Interviewer: The target is elongation factor GreAB from Hylemonella, with this sequence: MSVRHQDELLLTESNYARLSQLKDGALLELLDAADVVPDAQAPDDLVTMRGQVRVRHETSGQEQTLTMCWPEDVKPEEGRISVLSPIGTALLGRRAGAWVALRLPGGQSQRLRIEALL

The starting nanobody is: QVQLVESGGGLVQPGGSLRLSCAASGFTINELDMYWVRQAPGKGPEWLSHMSTGGGSTKYTDSVKGRFTISRDNAKNTLYLQMNSLKPDDTAVYYCVASAGYPFGFDYWGQGTQVTVSS

Co-folded model of the target and the binder:
């Protein structure tokens, strides 16, 4: 029953507060749409600012493991991508098993499935 | 189609300054994260700086922090890298990269512009 959380968007109280402080327009829709939960009540399968996320590309089936981070902690050589990136904003607050859409230039769109939190 | 064109490279003496430009077309520059990456002869790519889609967050690798400044002009759809206090070790081809999350795919690269710092 499972991926019944497909349309859910949840943020922990700590993540919501920190994201609000960035005052970045990339976050407006995320912050407006999200339900906020206490940190202790976050589901185990929720993408947060901690841990790694394994994603699968819909068309190729290729899998990648990503680490989300705050913008000041970006280290591409360590696989850390900013929460403000298009991939980051698409994944944050979603749950394992969900499909997320990633808009790309030229009207292109890719879907990624959140396979696991590591 | 996405296109990135770098310009502004050249030969400069140590201690000098250059400003690189990256003209973007086929997308609006605030749709993707923007990066400056360089590649010196015989070395792999080195990311230098990052600017978020909203433009409110920037980051620099330690080797350029305090000397290089990333900026953009949304009206001109152009990204910039101001490089001050240049050193011979800064000699490289400099690339503008647009990405949904570098280096995890969906990266668009310019052709690069050569910067040579030599006395």
């Amino acid at each position: 029953m499972s991926v019944r959380h497909q349309d859910e968007l949840l943020l922990t109280e700590s993540n919501y507060a920190r994201l609000s402080q960035l005052k970045d327009g990339a976050l407006l829709e995320l912050l407006d749409a999200a339900d906020v939960v206490p940190d202790a009540q976050a589901p185990d399968d929720l993408v947060t600012m901690r841990g790694q996320v394994r994603v699968r590309h819909e068309t190729s089936g290729q899998e990648q493991t990503l680490t989300m981070c705050w913008p000041e902690d970006v280290k591409p050589e360590e696989g850390r991508i900013s929460v403000l990136s298009p991939i980051g904003t698409a994944l944050l607050g979603r749950r394992a098993g969900a499909w997320v859409a990633l808009r790309l230039p030229g009207g292109q769109s890719q879907r990624l499935r959140i396979e696991a939190l590591l | 189609q996405v296109q990135l064109v770098e310009s502004g490279g050249g030969l400069v003496q140590p201690g000098g300054s250059l400003r690189l430009s990256c003209a973007a077309s086929g997308f609006t520059i605030n749709e993707l994260d923007m990066y400056w990456v360089r590649q010196a002869p015989g070395k792999g790519p080195e990311w230098l700086s990052h600017m978020s889609t909203g433009g409110g967050s920037t980051k620099y690798t330690d080797s350029v922090k305090g000397r290089f400044t990333i900026s953009r002009d949304n009206a001109k759809n152009t990204l910039y890298l101001q490089m001050n206090s240049l050193k011979p070790d800064d000699t490289a081809v400099y690339y503008c990269v647009a990405s949904a999350g570098y280096p995890f795919g969906f990266d668009y690269w310019g052709q690069g512009t050569q910067v040579t710092v030599s006395s």

All structures and binding effects here are computed, not measured. In the first round, how does p.Glu31Lys affect the bound state?

Designer: It is predicted to be greatly destabilised. This CDR1 residue only grazes target Pro86 with either charge, yet binder Phe104 loses its backbone hydrogen bond to target Gln64 and its contact with target Leu66. The local contacts don't explain why.

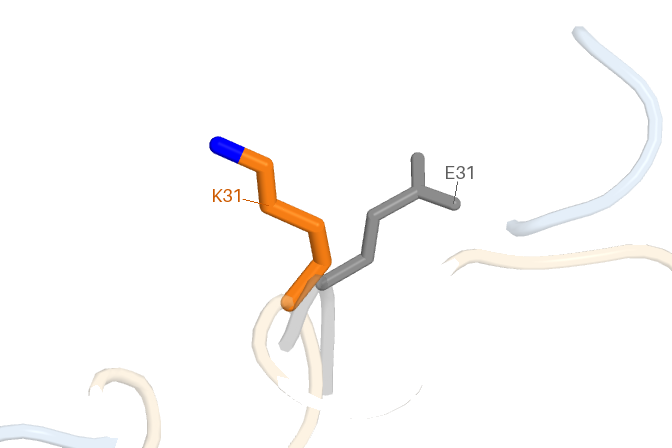
The p.Glu31Lys site, with the old side chain gray and the new orange; target residues, blue in close-ups, are too distant to appear here. These views use one predicted model apiece and draw its polar contacts as dashes; the description keeps to bonds found in a majority of the models.

Interviewer: Will p.Ala100Tyr/p.Pro103Tyr let the binder engage more strongly?

Designer: No, far less strongly, by prediction, and no reliable pose emerges. In CDR3, Ala100 sits against target Pro86, Ile87 and Leu102, with a backbone hydrogen bond to Ile87, while binder Pro103 meets target Pro76. Two bulky rings may simply not fit.

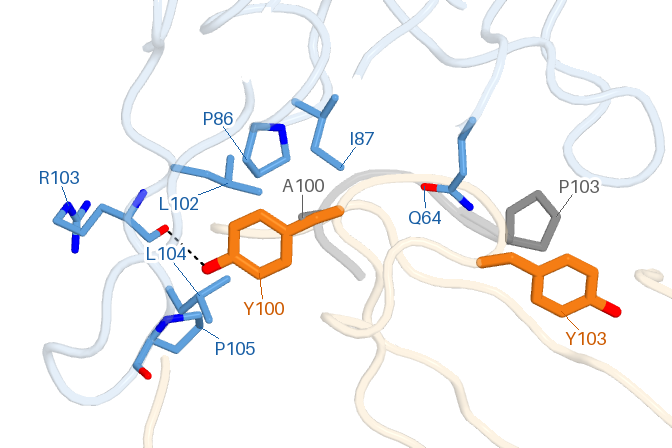
The p.Ala100Tyr/p.Pro103Tyr sites with target Gln64, Pro86, Ile87 and Leu102.

Interviewer: Is binding preserved with p.Ser57Val?

Designer: Preserved and improved, the prediction says, so this becomes the current lead. Ser57 in CDR2 touches target Pro71, whereas valine has no lasting contact. Binder Pro103 gains target Gly79, and binder Phe106 loses target His57. The mutation earns the credit, but these contacts offer no clear reason.

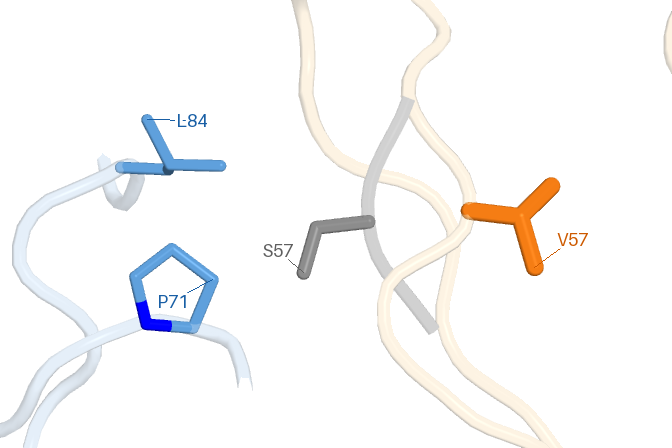
The p.Ser57Val site with target Pro71 and Leu84.

Interviewer: Is p.Tyr35Phe/p.Phe106Pro a help, a hindrance or neither?

Designer: A large predicted hindrance. Phe35 in CDR1 keeps target Pro76 and adds Val74, but proline in CDR3 gives up the ring's contacts with target Leu102, Leu104 and Gln110. Losing that largely hydrophobic packing probably outweighs the gain, though neither mutation is tried alone.

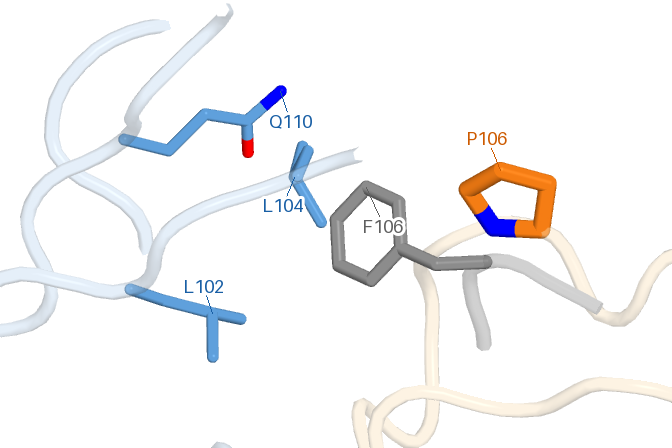
The p.Phe106Pro site with target Leu102, Leu104 and Gln110.

Interviewer: Is the p.Gly101Phe/p.Tyr102Leu version a better binder than the current lead?

Designer: No, it's modelled as much poorer, with no dependable placement. In the lead's CDR3, Gly101 skims target Ile81, Ser85 and Ile87, and binder Tyr102 rests on target Pro76. A ring replacing glycine could crowd the loop, while leucine removes an aromatic face suited to proline.

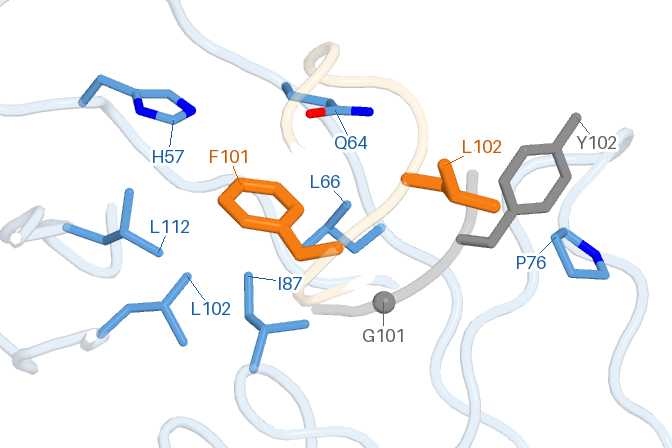
The p.Gly101Phe/p.Tyr102Leu sites with target His57, Leu66, Pro76 and Ile87.

Interviewer: Is p.Ala100Gly/p.Phe106Trp a gain or a loss?

Designer: Seemingly a heavy loss, and the predicted pose is uncertain. Glycine removes the methyl group against target Pro86 and may loosen the backbone that bonds to target Ile87. Tryptophan may be too large beside target Leu102 and Leu104. Either could be responsible.

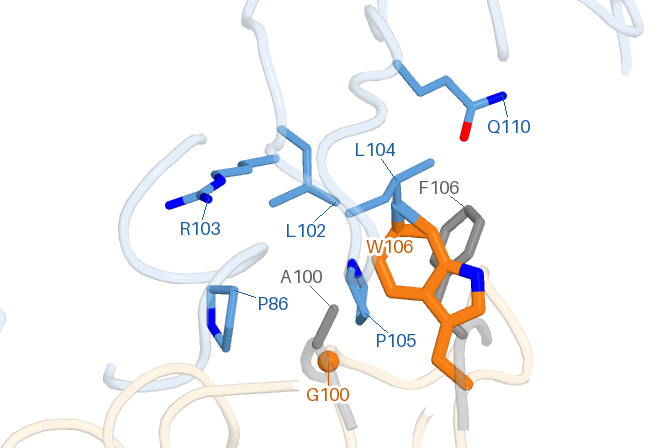
The p.Ala100Gly/p.Phe106Trp sites with target Pro86, Leu102, Leu104 and Gln110.

Interviewer: What does p.Thr53Met/p.Phe104Leu do to the bound state?

Designer: It strongly destabilises the computed complex. Met53 in CDR2 keeps target Pro86 and adds Ala26. In CDR3, leucine retains target His57, Gln64, Leu66 and Ile87 but loses Ile81, Leu112 and the hydrogen bond to Gln64, which binder Pro103 takes over. Leucine probably underfills this hydrophobic patch.

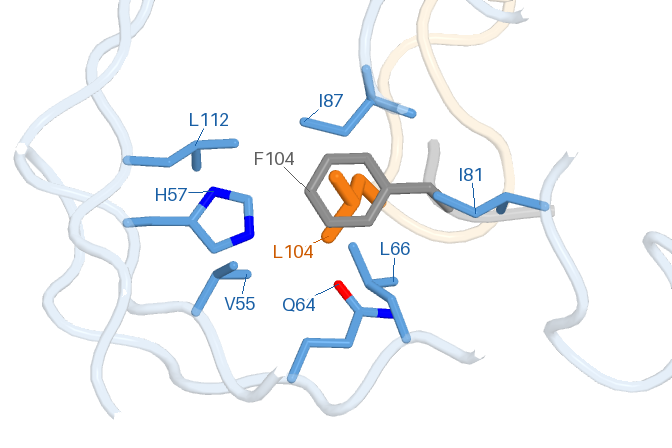
The p.Phe104Leu site with target His57, Gln64, Leu66, Ile81, Ile87 and Leu112.

Interviewer: Will p.Gly101Ser/p.Tyr102Trp make the binder hold on more strongly?

Designer: No, a much weaker hold is expected. Serine now presses on target Ile87 and tryptophan keeps target Pro76, but binder Phe104 loses target Leu66 and Ile81 while gaining Gln62. The added bulk seems to push that ring off its hydrophobic seat.

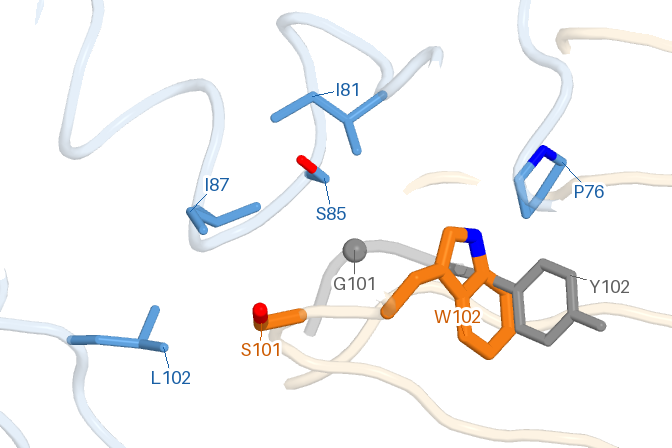
The p.Gly101Ser/p.Tyr102Trp sites with target Pro76, Ile81, Ser85 and Ile87.

Interviewer: Does the p.Phe106His/p.Tyr108Met variant preserve binding?

Designer: No, predicted binding is sharply reduced, and the pose moves. Met108 in CDR3 settles on target Pro105, which tyrosine only brushes. However, binder His106 leaves target Leu102, Leu104 and Gln110, and scarcely reaches His57. A polar ring is plausibly a poor partner for those leucines.

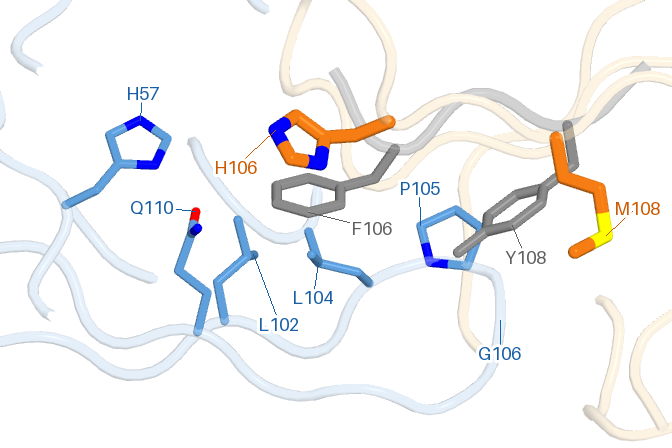
The p.Phe106His/p.Tyr108Met sites with target His57, Leu102, Leu104, Pro105 and Gln110.

Interviewer: What is your verdict on p.Leu32Ile/p.Ala100Ile: help, hindrance or neither?

Designer: A major hindrance in the prediction, leaving no trustworthy pose. Leu32 in the lead's CDR1 lies on target Pro105, and binder Ala100 on target Pro86. Altered branching at the first site or excess bulk at the second could spoil the fit.

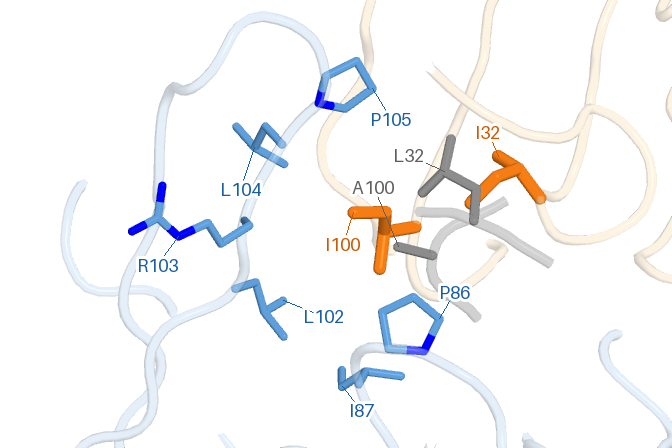
The p.Leu32Ile/p.Ala100Ile sites with target Pro86, Ile87, Leu102 and Pro105.

Interviewer: Does p.Gly101Pro/p.Phe104Tyr give a better binder than the current lead?

Designer: No, a far poorer one is predicted, without a convincing bound arrangement. Proline restricts the backbone where glycine passes close to target Ile87. Tyrosine adds a hydroxyl that may be costly to bury among target Leu66, Ile81 and Leu112. Their effects can't be separated.

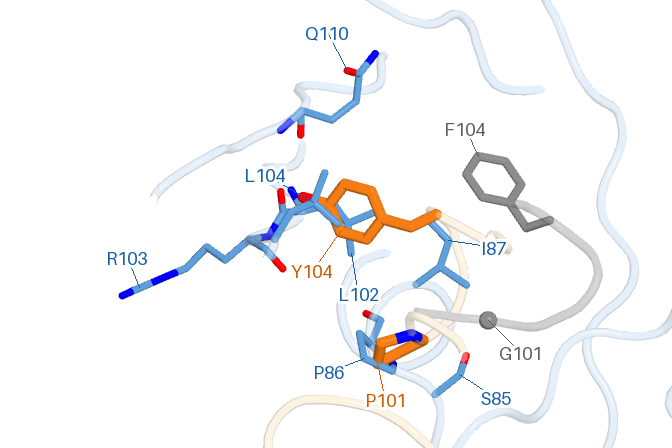
The p.Gly101Pro/p.Phe104Tyr variant laid onto the earlier design's pose, with target Ser85, Pro86, Ile87 and Leu102.

Interviewer: Would you call p.Thr53Ala/p.Ala100Val a gain or a loss?

Designer: A predicted gain, and both mutations join the current lead. Binder Ala53 eases away from target Pro86. Binder Val100 keeps target Pro86 and the backbone bond to Ile87, and adds target Leu102, which alanine no longer reaches in the previous lead. Valine may fill a small hydrophobic gap, though either mutation could supply the benefit.

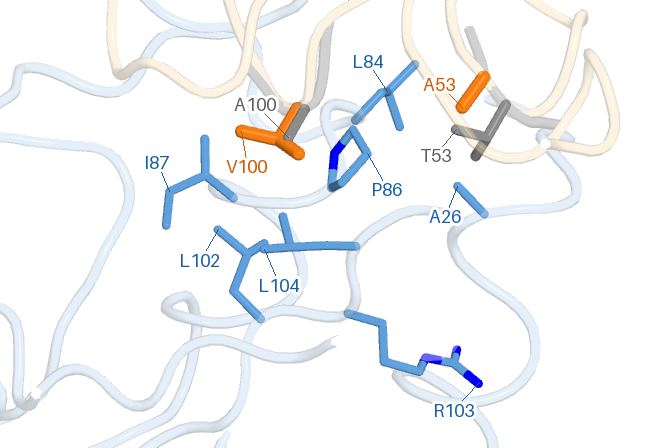
The p.Thr53Ala/p.Ala100Val sites with target Leu84, Pro86, Ile87 and Leu102.

Interviewer: How would you characterise the impact of p.Asp33Glu/p.Gly55Val on the bound state?

Designer: The modelled bound state is stabilised, so both carry forward. Glu33 in CDR1 touches target Ser85, as aspartate does. Val55 in CDR2 lies against target Asp24, which glycine hardly meets, and forms a backbone hydrogen bond to it, while binder Ser52 and Gly56 lose their bonds to that residue. This rearrangement may help, but neither mutation is isolated.

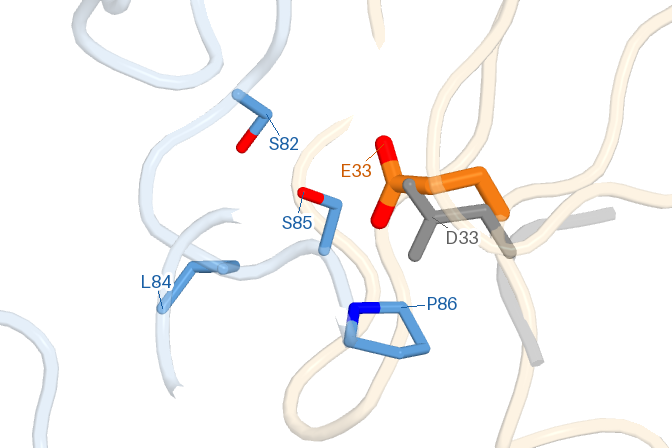
The p.Asp33Glu site with target Ser82, Leu84, Ser85 and Pro86.

Interviewer: Will p.Ser52Met/p.Phe104Gln strengthen engagement?

Designer: No, it's expected to weaken greatly. Position 52 in CDR2 trades target Leu84 for Pro71 and Val74. Binder Gln104 merely grazes target Gln64, abandoning the ring's contacts with target His57, Leu66, Ile87, Leu102 and Leu112. An amide probably suits this greasy surface poorly.

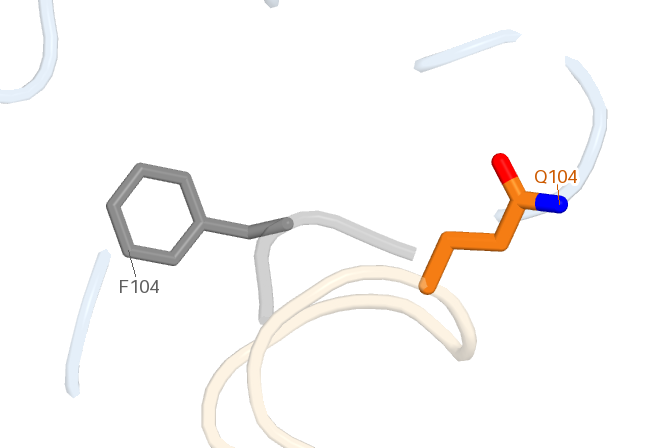
The p.Phe104Gln site with the old binder laid onto the new pose and no target residue near enough to draw.

Interviewer: Is binding maintained with p.Ala53Thr/p.Tyr102Phe?

Designer: No, it's predicted to be reduced. The restored threonine hydrogen-bonds to the backbone of target Leu84. Binder Phe102 leaves target Pro76 for Gln64, Leu66 and Ile87, and binder Pro103 loses target Gly79 and Ile81. Without its hydroxyl, the ring may compete for the patch that binder Phe104 occupies.

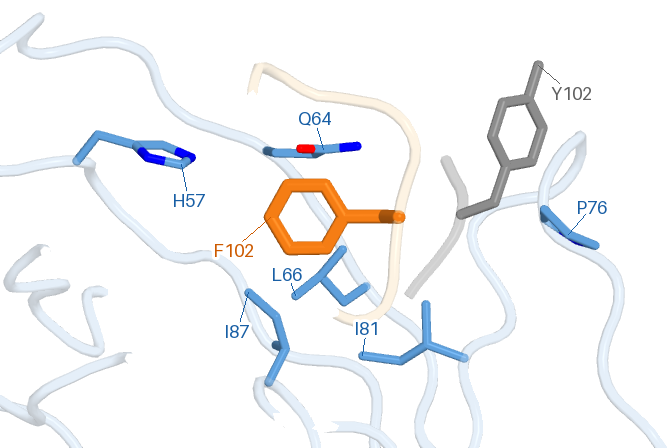
The p.Tyr102Phe site with target Gln64, Leu66, Pro76 and Ile87.

Interviewer: Does p.Ser52Met/p.Val100Gln help, hinder or do neither?

Designer: It severely hinders computed binding, and no pose is well supported. Methionine replaces a small residue against target Leu84, while glutamine puts a longer, polar chain where valine meets target Pro86 and Leu102. Either site may be crowded.

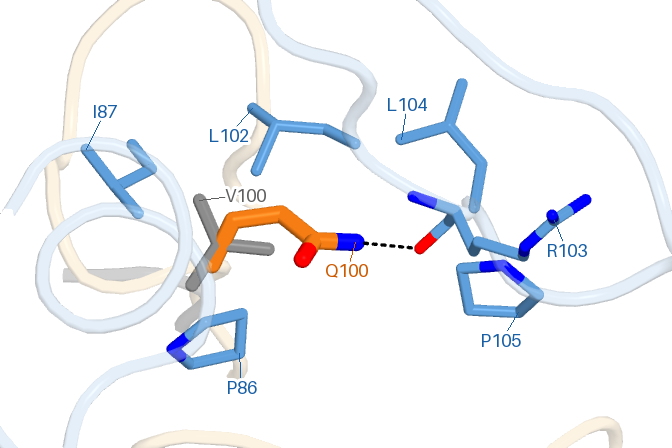
The p.Val100Gln site with target Pro86, Ile87 and Leu102.

Interviewer: Which design is best overall?

Designer: The one carrying p.Asp33Glu/p.Thr53Ala/p.Gly55Val/p.Ser57Val/p.Ala100Val. It is predicted to bind far better than the starting nanobody, with a confidently modelled interface. Its sequence is: QVQLVESGGGLVQPGGSLRLSCAASGFTINELEMYWVRQAPGKGPEWLSHMSAGVGVTKYTDSVKGRFTISRDNAKNTLYLQMNSLKPDDTAVYYCVASVGYPFGFDYWGQGTQVTVSS

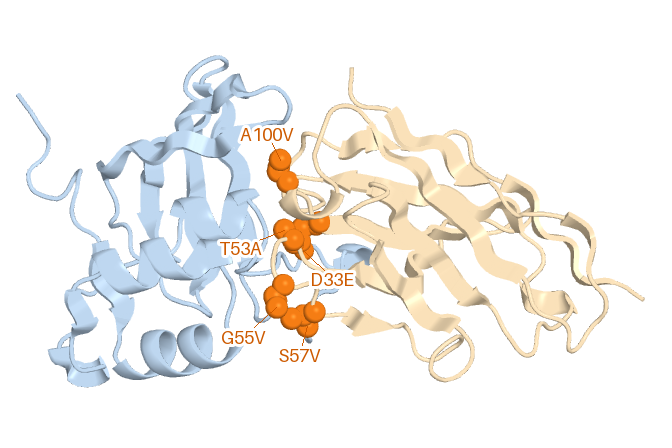
The whole final complex, with the target pale blue, the binder pale orange and side chains that differ from the start as orange spheres.

Interviewer: What does this target want from a binder?

Designer: The predictions favor an interface centred on CDR3. Binder Phe104 covers the patch around target Leu66, Ile87 and Leu112, and its backbone bonds to target Gln64. Binder Phe106 covers target Leu102 and Leu104, and binder Tyr102 rests on target Pro76. Binder position 100 appears to need a small nonpolar side chain, alanine or valine, that preserves the backbone bond to target Ile87.

Around that core, binder Val2, Phe27, Leu32 and Tyr108 gather on target Pro105. CDR2 offers room for change: the predictions favor Val57 on its own, Ala53 together with Val100, and Val55 together with Glu33 in CDR1.

They disfavor replacing binder Gly101 or Tyr102, putting glycine or anything larger than valine at 100, and exchanging either CDR3 phenylalanine, even for another aromatic. Those warnings are inferences from paired mutations. The charge reversal p.Glu31Lys, by contrast, is predicted to be costly by itself, despite making almost no contact.